# Designing a minibinder against copper resistance protein CopC

The target was copper resistance protein CopC from Alphaproteobacteria.

Target sequence: MSSRRFLSLIGAAGALLLVATQADAHARVVATTPAASATVTSTRAIAVTFSDRVAPAFSGLDLVTATGARIGVTSSVSEDGKTISGRTAGALAAGSYTVNWRAASNDGHRMTGTFAFTVR

Starting minibinder sequence: SEKERKLLIARTRFAILFGILMYLIAERKKAKAKGPKAAKEIKILEKKMKIAKTGQKALFAYMEKLEAQ

This is the structural model for those sequences.
């Protein structure tokens, strides 16, 4: 009778192994600042957080207005290697913005993506 | 294949530099917490980081060129 309860524990361990197997995939975005599609009153900071570490040498952010103008952003990778952070020189005017991010995985595979936010 | 072997070697080297950079970044944070007395230590760490970043950029460009073949 007790062996059936032991098999239930094996099932739970099997689910954990499936998650670990998927962790061999490249880093994915798990959070952004501002949140994707958010409306904020002000921000000078933008960030992308990944499920795994990204390479500091390649990884970065670009910020573009709705009209296509590029806004200067100084970006760096956090100490845990999971967050690309950037700051603008000054406050952002009201309007819509697109963040283009680029990252390299720890083994050098290219990853890119975008998210948007609005300043009011 | 030779292309696959070259990529494996380059990705391994990239990953080693990645680990070195993560270590150096952590050491710079510790040094900055010590205040102005650690300025020489910080300069040494930043020089090592610049060398490692240059190596990663070169390896990344090399790997992208190999994959385009």
């Amino acid at each position: 009778m007790s062996s059936r309860r032991f098999l239930s524990l094996i099932g739970a361990a099997g689910a954990l192994l499936l998650v670990a197997t998927q962790a061999d995939a490249h880093a994915r975005v798990v959070a952004t600042t501002p949140a994707a599609s958010a409306t904020v009153t002000s921000t000078r900071a933008i960030a992308v957080t990944f499920s795994d570490r990204v390479a500091p040498a390649f990884s970065g952010l670009d910020l573009v207005t709705a009209t296509g103008a590029r806004i200067g952003v100084t970006s760096s990778v956090s100490e845990d290697g999971k967050t690309i952070s950037g700051r603008t020189a000054g406050a952002l005017a009201a309007g819509s913005y697109t963040v283009n991010w680029r990252a390299a995985s720890n083994d050098g595979h290219r990853m890119t993506g975008t998210f948007a936010f609005t300043v009011r | 294949s030779e292309k696959e072997r070259k990529l494996l070697i380059a990705r391994t080297r990239f990953a080693i530099l990645f680990g070195i950079l993560m270590y150096l970044i952590a050491e710079r944070k510790k040094a900055k917490a010590k205040g102005p007395k650690a300025a020489k230590e910080i300069k040494i760490l930043e020089k090592k980081m610049k060398i490692a970043k240059t190596g990663q950029k070169a390896l990344f460009a090399y790997m992208e060129k190999l994959e385009a073949q």

All structures, and all judgments of whether a mutation helped, hurt or preserved binding, were computed rather than measured.

## R11Q

The thing to know about R11Q is that it weakened the predicted interaction with the target. In the binder's first helix, R11 had rested against target D107 and H109, hydrogen-bonding to H109 and the backbone of G108. The glutamine variant could not be placed reliably. Glutamine can hydrogen-bond too, but it is shorter and uncharged, so reach or positive charge near the acidic D107 may have mattered. The starting design remained the incumbent, the best so far.

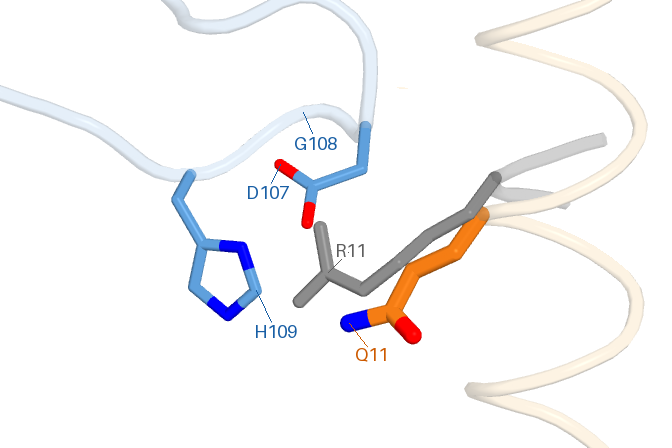
R11Q near target D107, G108 and H109, with the old side chain in gray, the new one in orange and target residues in blue. Dashes in these pictures mark polar contacts in a single prediction; the text follows the consensus of the predictions, so the two can differ.

## F14Y

F14Y had an unfavorable effect on predicted binding and was dropped. Binder F14, a turn further along the first helix, had nestled against target A55, N106, D107 and G108. With tyrosine, no dependable binding arrangement emerged. The only addition was a hydroxyl, suggesting that the site lacked either room or a hydrogen-bond partner for it.

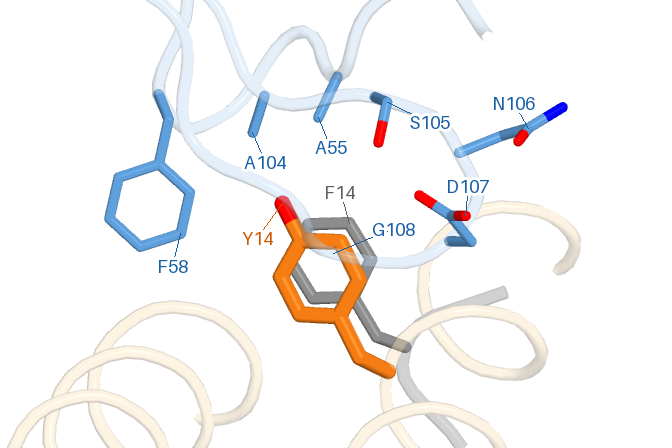
F14Y with target A55, F58 and A104 through G108.

## E64D

When E64D was applied, modelled binding strengthened, and this variant became the incumbent. In the binder's second helix, E64 had only grazed target R110, whereas D64 formed a salt bridge with it. Both side chains are negative, so the shorter one probably held its carboxylate in a better position. The gain came although binder R11 lost its hydrogen bond to the target G108 backbone and binder M22 lost contact with target R53.

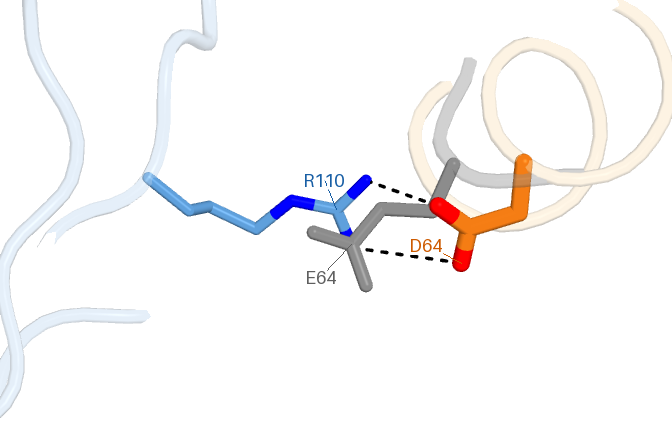
E64D beside target R110.

## F14T and F18V

The variant combining F14T and F18V was predicted to bind far more weakly than the incumbent and was discarded. Binder F14 had covered target A55 and N106 through G108, while binder F18 had lain across target R53 through P56 and N106. Replacing both rings with small, branched side chains left no trustworthy model of the complex. Lost contact surface was a likely cause, though neither mutation could be blamed individually.

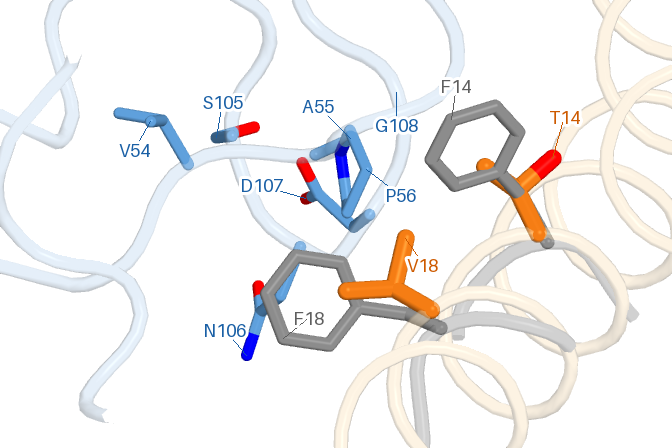
F14T and F18V laid onto the earlier design's pose, with target V54 through P56 and S105 through G108.

## K57D

K57D amounted to a neutral change in predicted binding and was not kept. In the incumbent, K57 of the second helix had no consistent contact with the target, and D57 merely brushed target A57. Binder I25 also traded target P56 for E79. Reversing a charge with so little effect suggested that this position contributed little in that design.

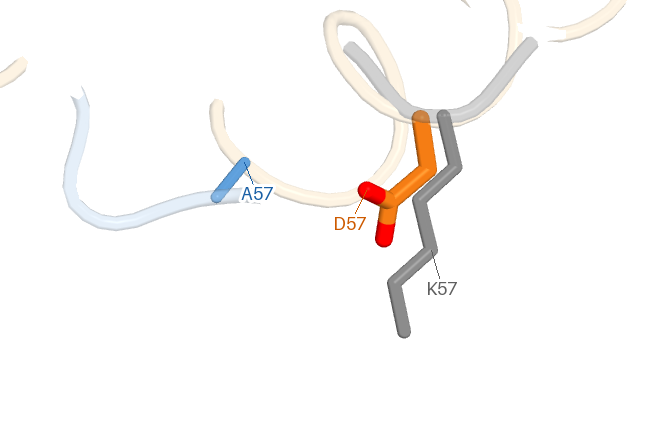
Binder mutation K57D near target A57.

## A15M and D64T

Together, A15M and D64T weakened the predicted interaction, so the incumbent stood. Binder A15, in the first helix, had made only glancing contact with target N106, and binder D64 had supplied the salt bridge to target R110. The variant's placement was uncertain. Methionine may have crowded the N106 loop, and threonine could not supply the negative charge, but the pairing left these explanations unseparated.

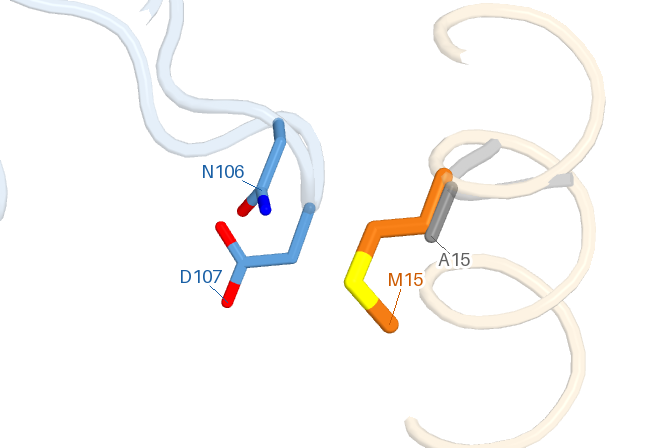
A15M laid onto the earlier design's pose, with target N106 and D107.

## F18M and L21F

The effect of F18M with L21F on computed binding was favorable, and both were carried forward. Binder M18 kept the former ring's contacts with target R53, V54, A55 and N106 but gave up P56. One turn along, binder F21 settled against that proline, where L21 had made no lasting contact. Binder M22 and I25 both left target P56, and M22 reached target R53, D80 and G81.

Aromatic rings often stack well against proline, and flexible methionine can follow an uneven surface. That division of labor might explain the gain, but neither mutation was tested alone.

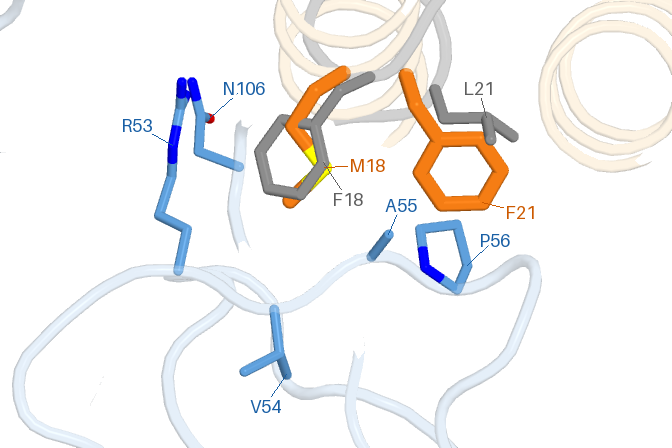
F18M and L21F with target R53 through P56 and N106.

## F60D

With F60D, binding was expected to weaken greatly, and the mutation was rejected. F60, in the binder's second helix, had touched target A57, F58, A104, G108 and R110. The aspartate variant found no convincing position on the target. Although R110 offered a positive charge nearby, a small carboxylate was presumably a poor substitute for a broad ring on this largely nonpolar patch.

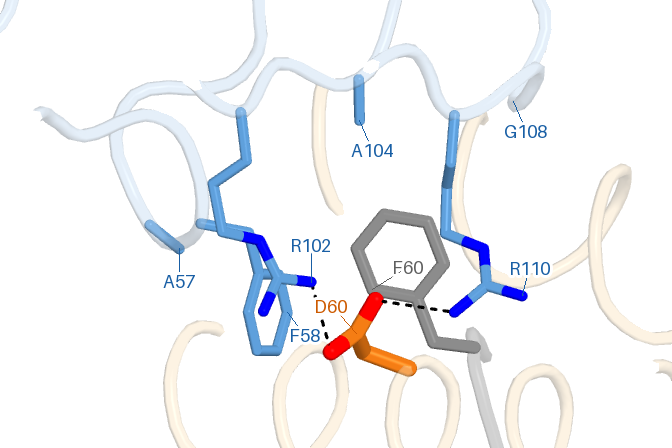
F60D with target A57, F58, R102, A104, G108 and R110.

## F14M

For the F14M variant, predicted binding was far weaker than the incumbent's, and F14 stayed. The binder's ring had fitted against target A55 and N106 through G108, but with methionine the complex could not be modelled with confidence. Hydrophobicity alone was evidently insufficient. The flat, rigid shape of phenylalanine probably mattered too.

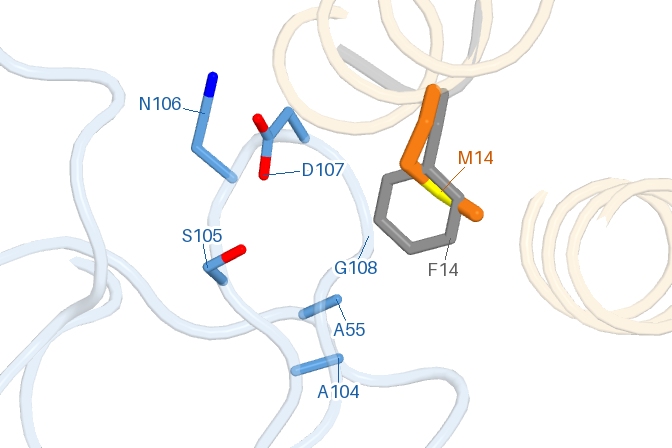
F14M laid onto the earlier design's pose, with target A55 and A104 through G108.

## F60W

F60W came out as a neutral change in the predictions and was not adopted. Binder W60 retained target F58, A104, G108 and R110, lost A57 and added a hydrogen bond to the G108 backbone. Elsewhere, gains included a hydrogen bond from binder R11 to target H109, while losses included binder F14's contact with target A55. Set beside F60D, this suggested that the patch accepted a large aromatic side chain of either kind. An extra hydrogen bond did not guarantee a better design.

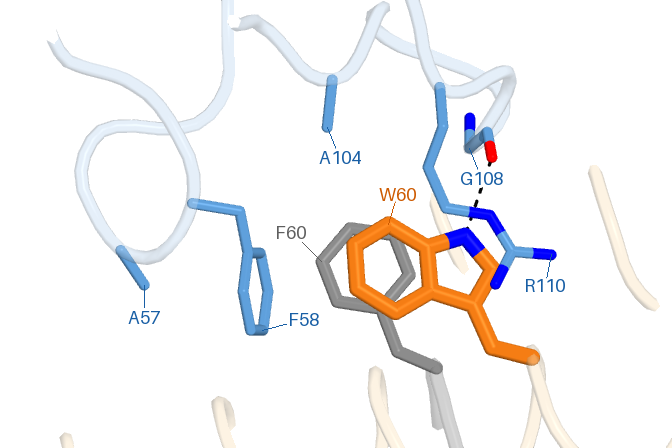
F60W with target A57, F58, A104, G108 and R110.

## F14Y with M18, F21 and D64 present

Tried in this newer background, F14Y greatly weakened the predicted interaction and was again dropped. Binder F14 had still been lying against target A55 and N106 through G108, and tyrosine again left the binding arrangement unresolved. The repetition strengthened the inference that this site had little tolerance for a hydroxyl on the ring.

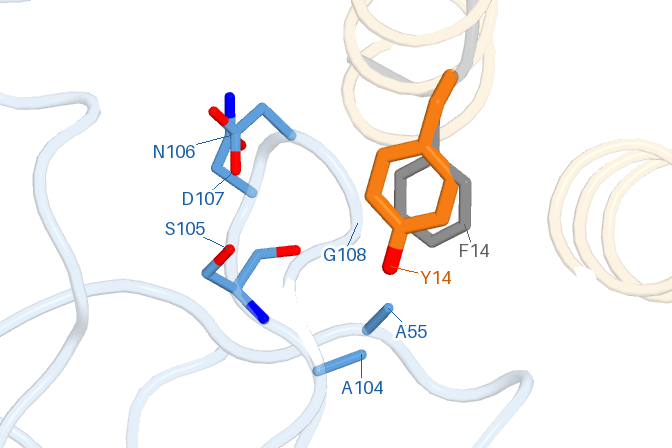
F14Y laid onto the earlier design's pose, with target A55 and A104 through G108.

## F14K and F60V

The pair F14K and F60V was strongly unfavorable for predicted binding, leaving the incumbent in place. The binder's two rings had approached target G108 from separate helices, F14 also meeting target A55 and F60 meeting target F58 and A104. No reliable complex was obtained. Lysine introduced charge where a nonpolar ring had sat, and valine offered much less surface. Either or both could have been responsible.

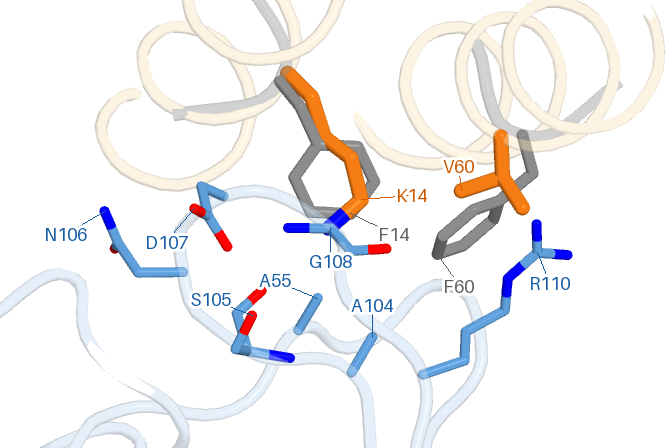
F14K and F60V laid onto the earlier design's pose, with target A55, A104 through G108 and R110.

## A15G

When A15G was introduced, predicted binding strengthened greatly, making this the incumbent. Binder A15 had just skimmed target N106, whereas G15 formed a backbone-to-backbone hydrogen bond with it. Binder R11 regained its hydrogen bond to target H109, binder F21 reached target A57, and binder M22 moved from target D80 and G81 to P56. Binder F14 lost its contact with target N106.

Glycine usually costs a helix some stability. Here, removing the methyl group apparently let the two backbones approach closely enough to outweigh any such cost.

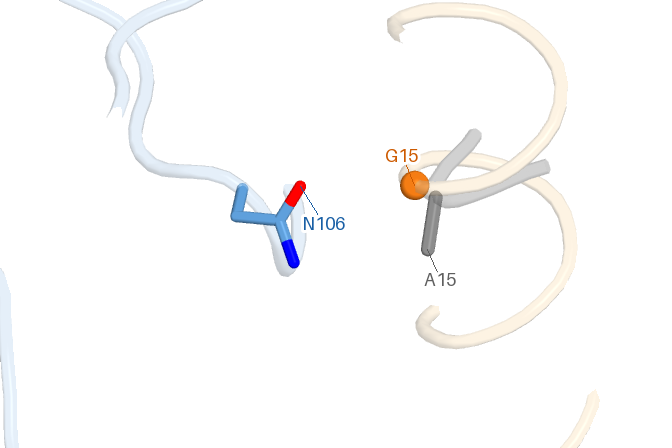
A15G beside target N106.

## R11L and F14I

The variant carrying R11L and F14I was computed to bind far more weakly than the incumbent and was set aside. Binder R11 had hydrogen-bonded to target H109 and the D107 backbone, while binder F14 had contacted target A55 and G108. The variant had no credible placement. Leucine's side chain cannot make those hydrogen bonds, and isoleucine lacks a flat ring. The result agreed with the earlier single mutations at both positions without apportioning the loss.

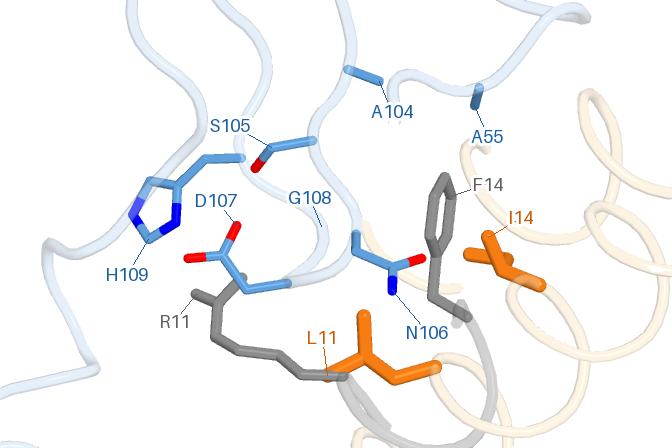
R11L and F14I with target A55 and A104 through H109.

## M18E

M18E was a large setback for predicted binding and was not retained. Binder M18 had spanned target R53, V54, A55 and N106, but E18 kept only A55 and N106 and formed no salt bridge with R53. The backbone hydrogen bond between binder G15 and target N106 also vanished, although binder F14 gained target F58 and N106. The site seemed to favor nonpolar contact, even beside an arginine, perhaps because a carboxylate is costly to shield from water.

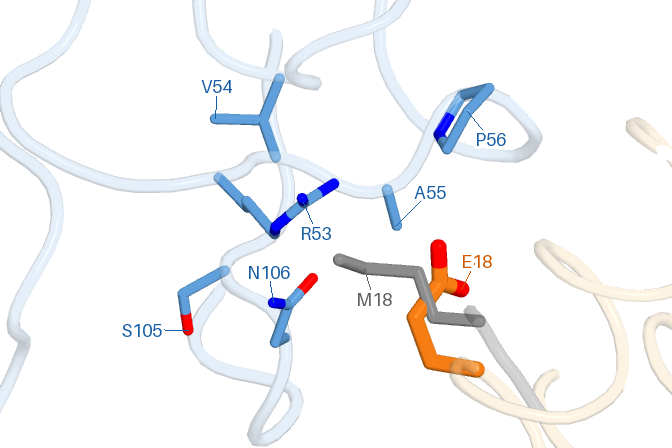
M18E with target R53 through P56, S105 and N106.

## M22K and Q56M

Combining M22K and Q56M greatly weakened the modelled interaction, and neither was kept. In the first helix, binder M22 had leaned on target R53 and P56, while K22 instead hydrogen-bonded to target N106. In the second helix, binder position 56 touched target F58 with either side chain. Other contacts shifted, and the hydrogen bonds from binder G15 to target N106 and from binder R11 to target H109 were lost. Lysine may have been unwelcome near the positive R53, but Q56M could not be ruled out.

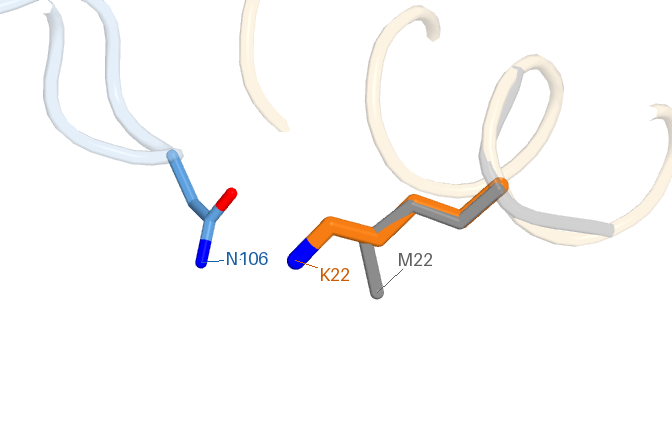
M22K with target N106, showing the old binder laid onto the new pose.

## M18L

The effect of M18L on predicted binding was essentially nil, so M18 was retained. Binder L18 preserved contact with target R53, V54 and A55 but not N106. The backbone of binder G15 gained a hydrogen bond to target R53, and binder M22 exchanged R53 for target D80 and G81. Together with M18E, this suggested that nonpolar bulk mattered more here than the exact side chain.

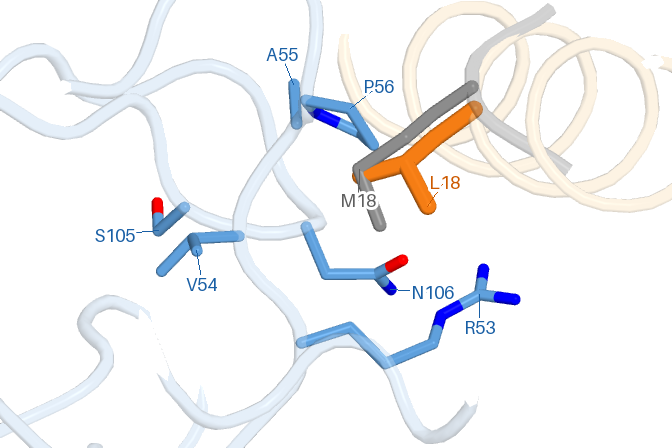
M18L with target R53 through P56, S105 and N106.

## The final design

The best design overall carried A15G, F18M, L21F and E64D. It was predicted to bind far better than the starting design, and its interface was modelled with confidence.

Final sequence: SEKERKLLIARTRFGILMGIFMYLIAERKKAKAKGPKAAKEIKILEKKMKIAKTGQKALFAYMDKLEAQ

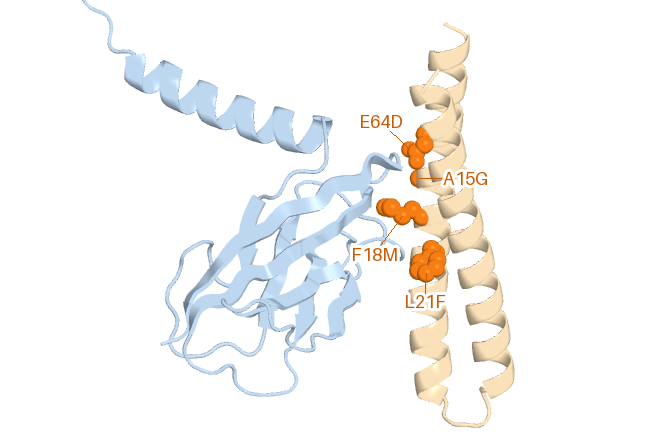
The whole final complex, with the target in pale blue, the binder in pale orange and side chains that differ from the start as orange spheres.

## What this target wants from a binder

Along the binder's first helix, the predictions favored arginine at 11 to hydrogen-bond with target D107 and H109, phenylalanine at 14 against target A55 and G108, and glycine at 15 for a backbone hydrogen bond to target N106. Position 18 suited a sizeable nonpolar side chain, with methionine or leucine covering target R53 through A55. Binder F21 and M22 extended the contact over target P56, though neither was isolated by a single mutation.

On the second helix, they favored phenylalanine or tryptophan at 60 against target F58, A104, G108 and R110, and aspartate at 64 for a salt bridge to R110. In the final model, binder I25 also touched target P56, binder K29 paired with target E79, and binder K53, Q56 and K57 bordered target F58. Their importance was less well established.

The predictions argued against replacing binder R11 or F14, even with chemically similar residues, against restoring a side chain at 15, and against acidic residues at 18 or 60. Lysine at 22 was suspect, though tested only in combination.